A lone tryptophan stands out on this target's binding face: a broad, flat aromatic surface with lysines and acids close by and a greasy patch beside it. It belongs to a DUF4325 domain-containing protein from the Terrabacteria group, and the binder is a 65-residue miniprotein.

Target sequence: MSNNEIKINIYNEVGGSAAVSDTDGQKVFEKINKALKAGNSVLLDFVNIDMVISAFLNTAVGQLYKENYSVEFLRSNVKTTNMKKDDWDILATVLKRAKEYYQNPEYREKLDEALKEELDNG
Starting binder: MFKVDLYNPEYPDIILDNRIASNSIDEIIEIVKELGDDARVRSVRGDDPDEAEELKLRLMEILGQ

This is the structural model for those sequences.
């Protein structure tokens, strides 16, 4: 199968060098999801991005685990480029948590119970 | 043009590989060294498959893979 690769320039989408808002994350997520549903692959380009936080990444890419895509499909069809080391480390943690949360209902229940216990006891 | 896909060995099943796309082998090596222990090579592609395979083996050696 031949598909086009859609490059999403994060700087252009967030309007600057800081990828820090849920609103911008949702905008990027919707572009990714639209491209995938059209049969294209996606390259997320972080050139000129100086700051990334987990809230942005969870909204932009973590939400993909809520969609009906396999992990292999996402790995083959969504890639990043020009990410700084620290930002890539944040991304790895965000995606690990998102995968565990959305694709393991038993794990989600255990996390919800643990959080409730912490709040009740503290 | 080379396209190098890297994964994080602590999280080998995460969905987003890090891609380096460059015509410069020196630039690719510099970026890979900066990532260090947080990166492993998944694939290298290029216009010449023999050059791509040679670069892959070289990057794997740099990363201790």
């Amino acid at each position: 199968m031949s598909n086009n690769e859609i490059k999403i320039n994060i700087y252009n989408e967030v309007g600057g060098s800081a990828a820090v808002s849920d609103t911008d994350g949702q905008k990027v997520f919707e572009k990714i999801n639209k491209a995938l549903k059209a049969g294209n692959s996606v390259l997320l380009d972080f050139v000129n991005i100086d700051m990334v936080i987990s809230a942005f990444l969870n909204t932009a890419v973590g939400q993909l685990y809520k969609e009906n895509y396999s992990v292999e499909f996402l790995r083959s069809n969504v890639k990043t480029t020009n990410m700084k080391k620290d930002d890539w480390d944040i991304l790895a943690t965000v995606l690990k948590r998102a995968k565990e949360y959305y694709q393991n209902p038993e794990y989600r229940e255990k996390l919800d119970e643990a959080l409730k216990e912490e709040l009740d006891n503290g | 043009m080379f396209k190098v896909d890297l994964y994080n060995p602590e999280y080998p099943d995460i969905i987003l590989d890090n891609r380096i796309a460059s015509n410069s082998i020196d630039e690719i090596i510099e970026i890979v060294k900066e990532l260090g222990d947080d990166a492993r090579v998944r694939s290298v592609r290029g216009d010449d498959p023999d050059e791509a395979e040679e670069l892959k083996l070289r990057l794997m050696e740099i990363l201790g893979q």

No laboratory measurement stands behind what follows: the structures are computed, and each effect is called from how a structure prediction model rates the interface.

The tryptophan is W88 of the target. Nearby, the target's V61, Y65, L74, V78, L91 and L95 form a hydrophobic patch, ringed by the basic residues R75, K79, K85, K96 and K99. In the starting model, the binder lays a loop, residues 8 to 17, across this surface. Its I15 and L16 reach the greasy patch, and its N8 and N18 lie against W88. The binder's R19 pairs with the target's E5, while backbone hydrogen bonds tie D17 and R19 to the target strand at T80 and T81. Each mutant below is compared with the running best, which at first is this starting design.

## N8T + I15L + R42N

This mutant combines three replacements: N8T and I15L in the binding loop, and R42N on a strand near the target's R75. Predicted affinity decreases. Before the change, N8 touches W88, I15 reaches Y65, L74 and L95, and R42 sits near R75, a like charge. The mutant's modelled placement is too uncertain to give reliable new contacts, so the loss can't be assigned to any one replacement. The running best stays as it is.

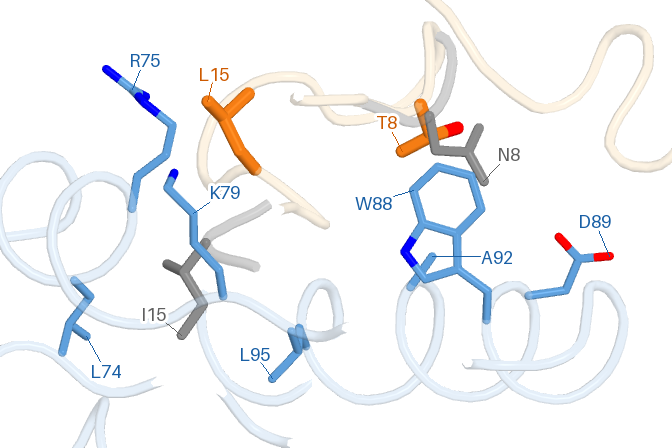
Close-up of N8T and I15L laid onto the earlier design's pose, with old side chains in gray, new ones in orange and target residues, including L74, W88 and L95, in blue. Only one of the repeated predictions is pictured each time, with dashes for its possible hydrogen bonds; the text counts only contacts that most of the models share.

## E34T

Residue 34 lies on the binder's helix, at the margin of the interface. Replacing its glutamate with threonine leaves predicted affinity essentially unchanged. The glutamate comes only marginally near the target's K85, and so does the threonine. With so little contact to lose, a flat result is unsurprising. The replacement is not carried forward.

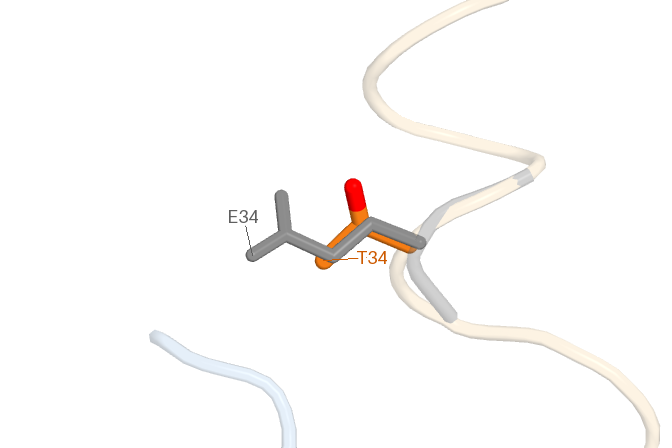
Close-up of E34T, where no target residue lies near enough to be drawn.

## N18Q

N18 sits on the binder's second strand, against W88. With glutamine in its place, predicted affinity increases, and N18Q joins the running best. The asparagine touches only W88. The longer glutamine keeps that contact, reaches M83 as well, and its side chain hydrogen-bonds to the target's backbone at N82 and M83. The likely reason is reach: one more carbon brings the same polar amide group to a partner. I15 loses its contact with L95, without cancelling the gain.

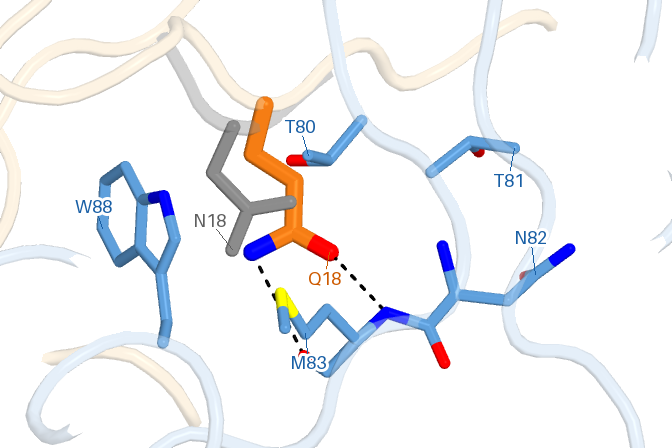
Close-up of N18Q beside the target's T80, T81, N82, M83 and W88.

## Y7F + L16E + L35V

Three replacements come together here: Y7F on the first strand, L16E in the loop and L35V on the helix. Predicted affinity decreases sharply, and the running best is kept. In that design L16 is buried against V78, T80, L91 and L95, L35 rests on K85, and Y7 is only marginally close to W88. The mutant has no dependable modelled pose to compare. A plausible inference is that a charged glutamate is poorly suited to the greasy patch, but the other two replacements may share in the loss.

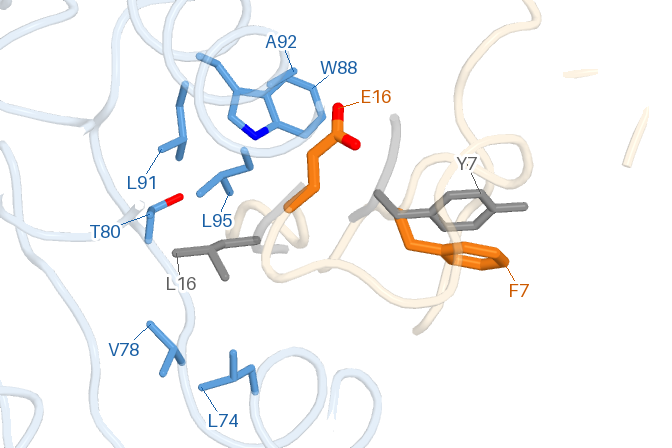
Close-up of Y7F and L16E near the target's L74, V78, T80, W88, L91, A92 and L95.

## D5E

D5, on the binder's first strand, faces the target's K79. Exchanging it for glutamate leaves predicted affinity about where it was. Both acids contact K79 and form a salt bridge with it, so the chemistry is conserved. R19 loses its own contact with K79, and D38 its contact with K85, with no clear cost. The aspartate stays in the running best.

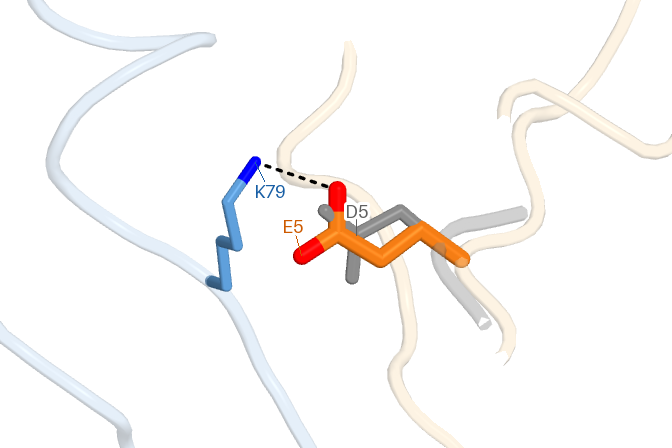
Close-up of D5E facing the target's K79.

## Y7V + P12D + I14D

This mutant changes one strand residue, Y7V, and two loop residues, P12D and I14D. Predicted affinity hardly moves, and none of the three is kept. V7, like Y7, is only marginally near W88, and D12 has no steady contact with the target. At position 14, the isoleucine touches K96 and K99 and makes a backbone hydrogen bond to Y65. The aspartate still touches both lysines and adds a salt bridge with K99, but that hydrogen bond is gone. Gain and loss may offset each other, though three simultaneous replacements can't be separated.

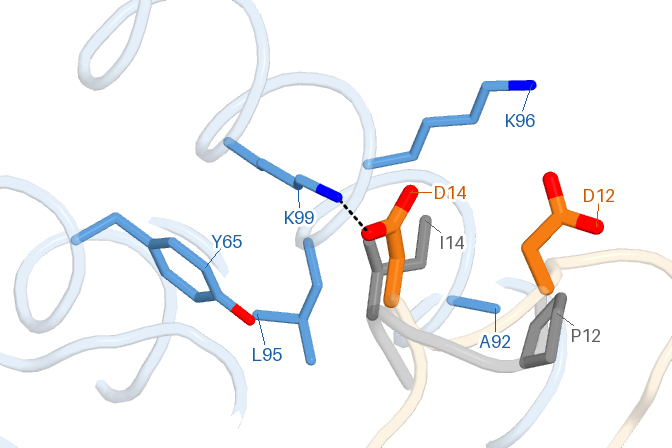
Close-up of P12D and I14D near the target's Y65, A92, L95, K96 and K99.

## D17E

D17 closes the binding loop, where it pairs with K79 and hydrogen-bonds to T80 through its backbone. Lengthening it to glutamate makes no real difference to predicted affinity. E17 keeps the salt bridge and the backbone bonds and adds a contact with R75. As at position 5, keeping the negative charge probably accounts for the steady result. The running best retains D17.

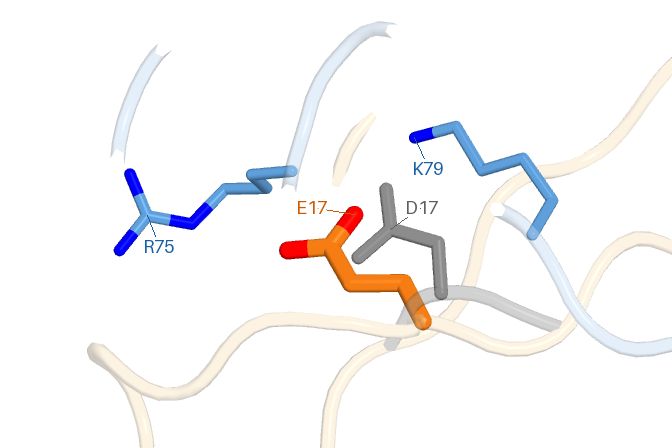
Close-up of D17E between the target's R75 and K79.

## R42Y

R42 lies on the binder's third strand, near R75 of the target, so two positive charges face each other. Replacing it with tyrosine removes that clash of charge, yet predicted affinity decreases. Y42 finds no steady contact of its own. Elsewhere D17 gains a salt bridge with R75, while D5 loses its salt bridge with K79. These mixed changes don't clearly explain the drop, and R42 remains.

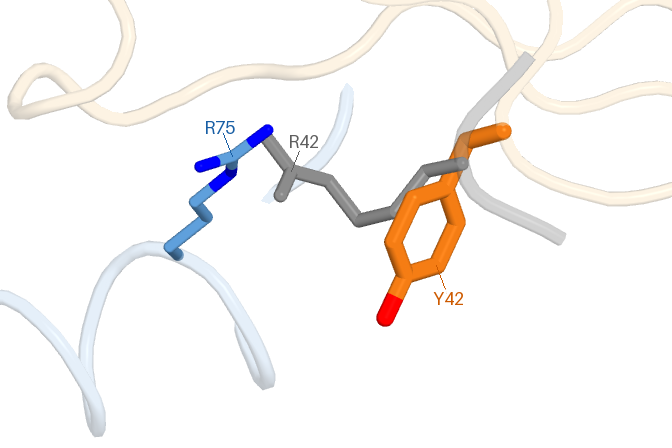
Close-up of R42Y near the target's R75.

## I15T

In the running best, the loop residue I15 touches W88 and A92. Threonine in its place gives essentially the same predicted affinity. T15 keeps the contact with A92 and loses the one with W88. Threonine is close to isoleucine in shape though smaller and more polar, and the site apparently tolerates the exchange. Isoleucine is retained.

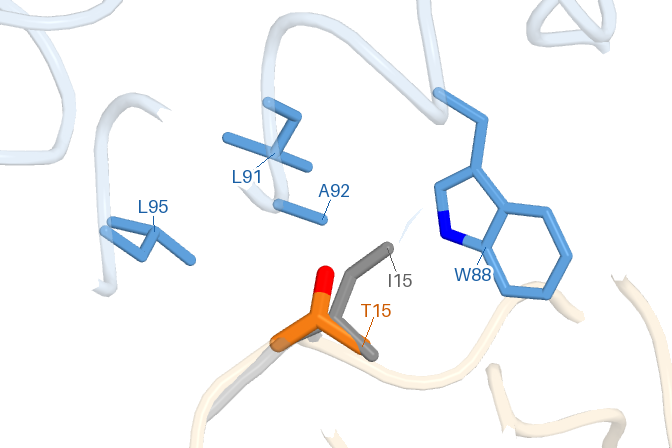
Close-up of I15T near the target's W88, L91, A92 and L95.

## Q18I

This mutant returns to position 18 and replaces the glutamine adopted earlier with isoleucine. Predicted affinity decreases sharply. I18 still lies against W88, but the side-chain hydrogen bonds to the backbone of N82 and M83 disappear, along with the contact to M83. Isoleucine can't make side-chain hydrogen bonds, which probably explains much of the loss: touching the tryptophan is not enough here. Q18 stays.

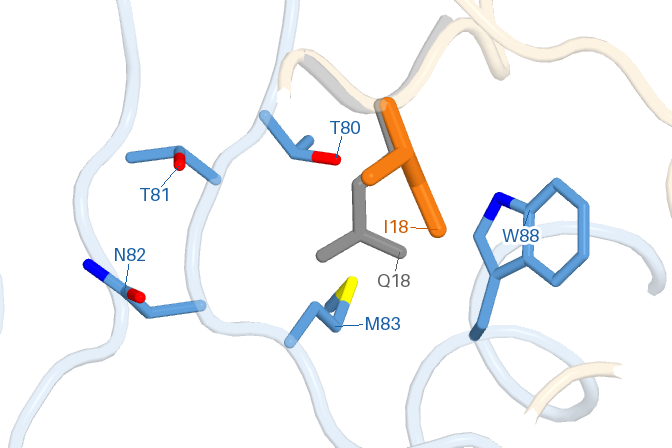
Close-up of Q18I beside the target's T80, T81, N82, M83 and W88.

## I14E

I14 sits in the loop beside K96 and K99. Replacing it with glutamate produces a large increase in predicted affinity, and I14E enters the running best. The direct contacts don't show why: E14 loses the isoleucine's contacts with both lysines and its backbone bond to Y65, and is only marginally near R75. The gains lie next door, where E10 forms a salt bridge with K96 and Y11 hydrogen-bonds to W88. A negative charge among so many basic residues may help at a distance, but that is only an inference; aspartate here, in company with two other replacements, brought no gain.

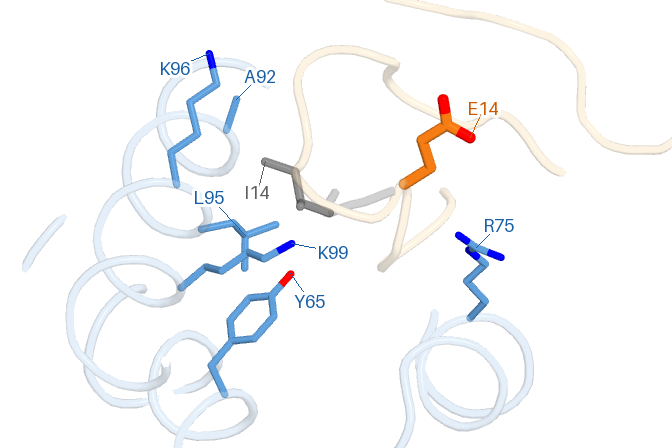
Close-up of I14E near the target's Y65, R75, A92, L95, K96 and K99.

## I15F

Position 15 now receives phenylalanine. Predicted affinity decreases sharply, although the ring touches more of the target than isoleucine does: V61, L64 and V78 join Y65, L74, R75 and L95. Meanwhile N8 loses W88, E10 loses its salt bridge with K96, and Y11 loses a hydrogen bond to the backbone of W88. The ring is probably too bulky to fit without disturbing the loop around it. I15 is kept.

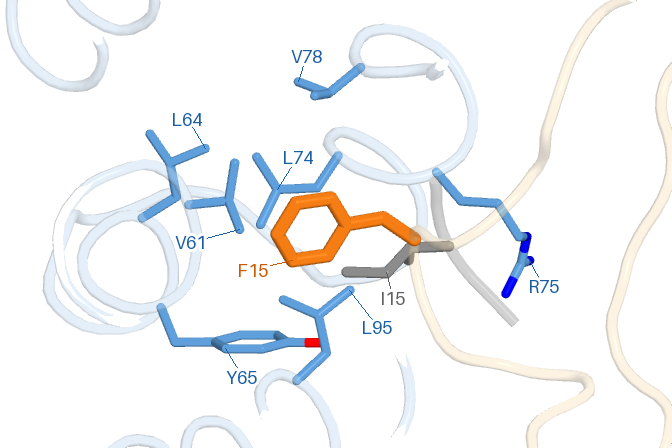
Close-up of I15F among the target's V61, L64, Y65, L74, R75, V78 and L95.

## A39T

A39 follows the binder's helix and rests its small side chain against W88. With threonine there, predicted affinity falls steeply. T39 is only marginally near K85 and W88, and the loop loses the same three contacts as in the previous mutant: N8 with W88, E10 with K96, and Y11 with the backbone of W88. New contacts from E14 to K96 and K99 don't compensate. The spot beside the tryptophan seems too tight for a larger side chain, and alanine remains.

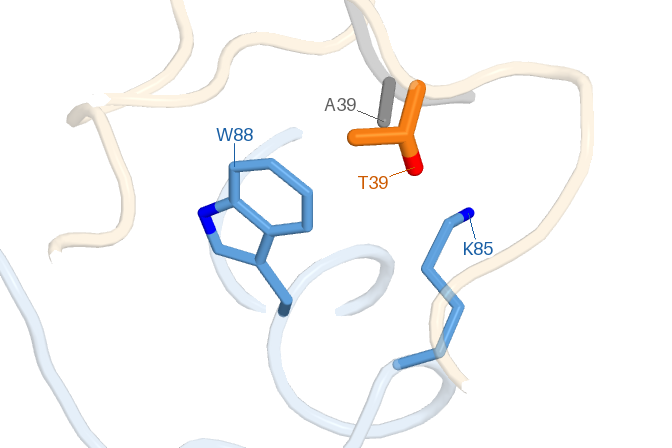
Close-up of A39T beside the target's K85 and W88.

## D5L + E10R + D17P

Three acidic residues are replaced at once: D5L on the first strand, with E10R and D17P in the loop. Predicted affinity stays about the same. L5 still touches K79 but loses the salt bridge, as does P17, whose backbone bonds to T80 persist. R10 gives up its predecessor's pairing with K96 and finds D89 instead. Y11 loses its contacts with W88. The flat total may conceal opposing effects, and the running best is unchanged.

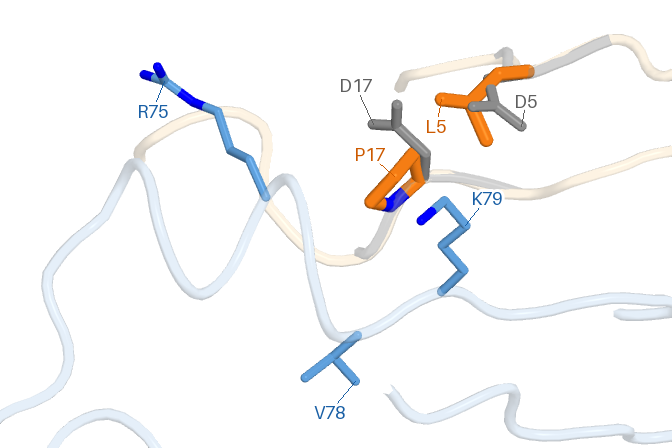
Close-up of D5L and D17P near the target's R75, V78 and K79.

## E10K + Y11I + D13Q

This mutant alters three loop residues: E10K, Y11I and D13Q. Predicted affinity increases, and all three are carried forward together. The contacts don't explain it. K10 loses the salt bridge with K96, I11 loses the tyrosine's hydrogen bonds to W88 and its contact with L95, and Q13 loses a salt bridge with K99. What survives is informative: I11 still covers W88, L91 and A92, while Q13 keeps its hydrogen bond to Y65, its backbone bond to R75 and its contacts with V71 and K99. Which replacement helps remains unknown.

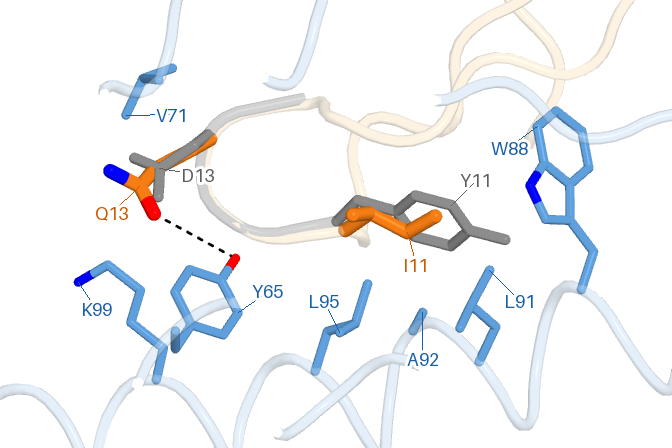
Close-up of Y11I and D13Q near the target's Y65, V71, W88, L91, A92, L95 and K99.

## N8L

N8 opens the binding loop and lies against W88. Leucine in its place causes a large decrease in predicted affinity, even though it still touches the tryptophan. The damage shows nearby: I11 loses L91, and P12 loses both L95 and its backbone hydrogen bond to Y65. The bulkier, greasy side chain probably unsettles the neighbouring loop. Asparagine stays.

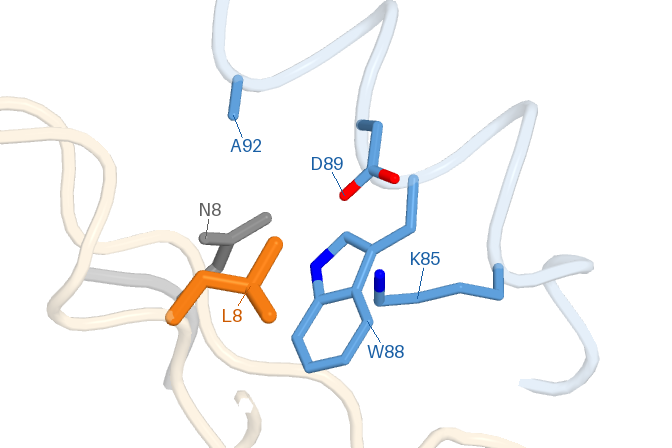
Close-up of N8L near the target's K85, W88, D89 and A92.

## I15F, revisited

The same phenylalanine is now placed in the updated running best. Again, predicted affinity decreases sharply. The ring gains contacts with L64, Y65, V78 and L95 beyond the isoleucine's L74 and R75, but Q13 loses its hydrogen bond to Y65. Excess size remains the simplest inference, and it holds in both backgrounds. I15 is retained.

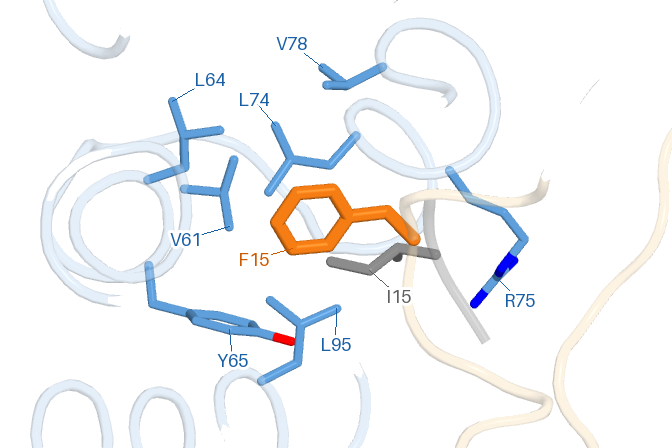
Close-up of I15F in the updated design, among the target's V61, L64, Y65, L74, R75, V78 and L95.

## L16A

L16 reaches V61, V78 and L91 from the loop. Trimmed to alanine, it costs the design much of its predicted affinity. A16 loses all three hydrophobic contacts. New polar ones appear, including salt bridges from K10 to D89 and a backbone hydrogen bond from A16 to W88, but they don't make up for it. Lost greasy bulk is the likely cause, and L16 stays.

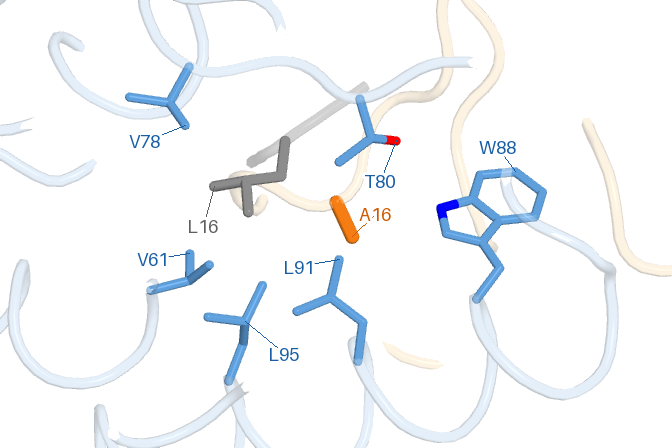
Close-up of L16A near the target's V61, V78, T80, W88, L91 and L95.

## The resulting design

The overall best is the running best after E10K + Y11I + D13Q, which also carries N18Q and I14E. Its predicted affinity is far higher than the starting design's, and its interface is modelled with confidence. Whether it binds in reality is unknown.

Final binder: MFKVDLYNPKIPQEILDQRIASNSIDEIIEIVKELGDDARVRSVRGDDPDEAEELKLRLMEILGQ

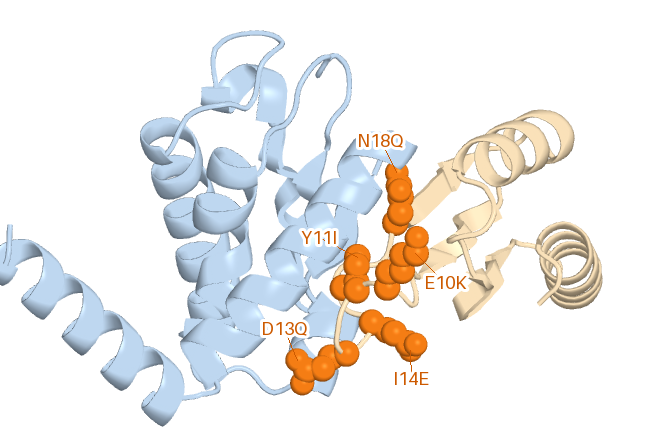
The whole final complex, with the target in pale blue, the binder in pale orange and the side chains that differ from the start as orange spheres.

## What this target wants from a binder

The predictions favor a hydrophobic core at binder positions 15 and 16. Position 16 wants leucine: alanine is costly, and glutamate fails in a mixed mutant. Position 15 accepts isoleucine or threonine but not phenylalanine, so more contact is no guarantee of a better fit.

Around W88, the predictions favor close but modest side chains: asparagine at 8 and alanine at 39. Position 18 wants glutamine, long enough to hydrogen-bond to the backbone of N82 and M83. A greasy replacement at 8 or 18, or a larger one at 39, is best avoided.

Facing the basic rim, glutamate at 14 is strongly favored, though its contacts don't say why. Aspartate and glutamate serve equally at 5 and at 17, and losing both acids in one mixed mutant is tolerated, so neither charge looks essential. Lysine at 10, isoleucine at 11 and glutamine at 13 are favored only as a set. Arginine at 42 is best left alone, despite its like-charged neighbour R75.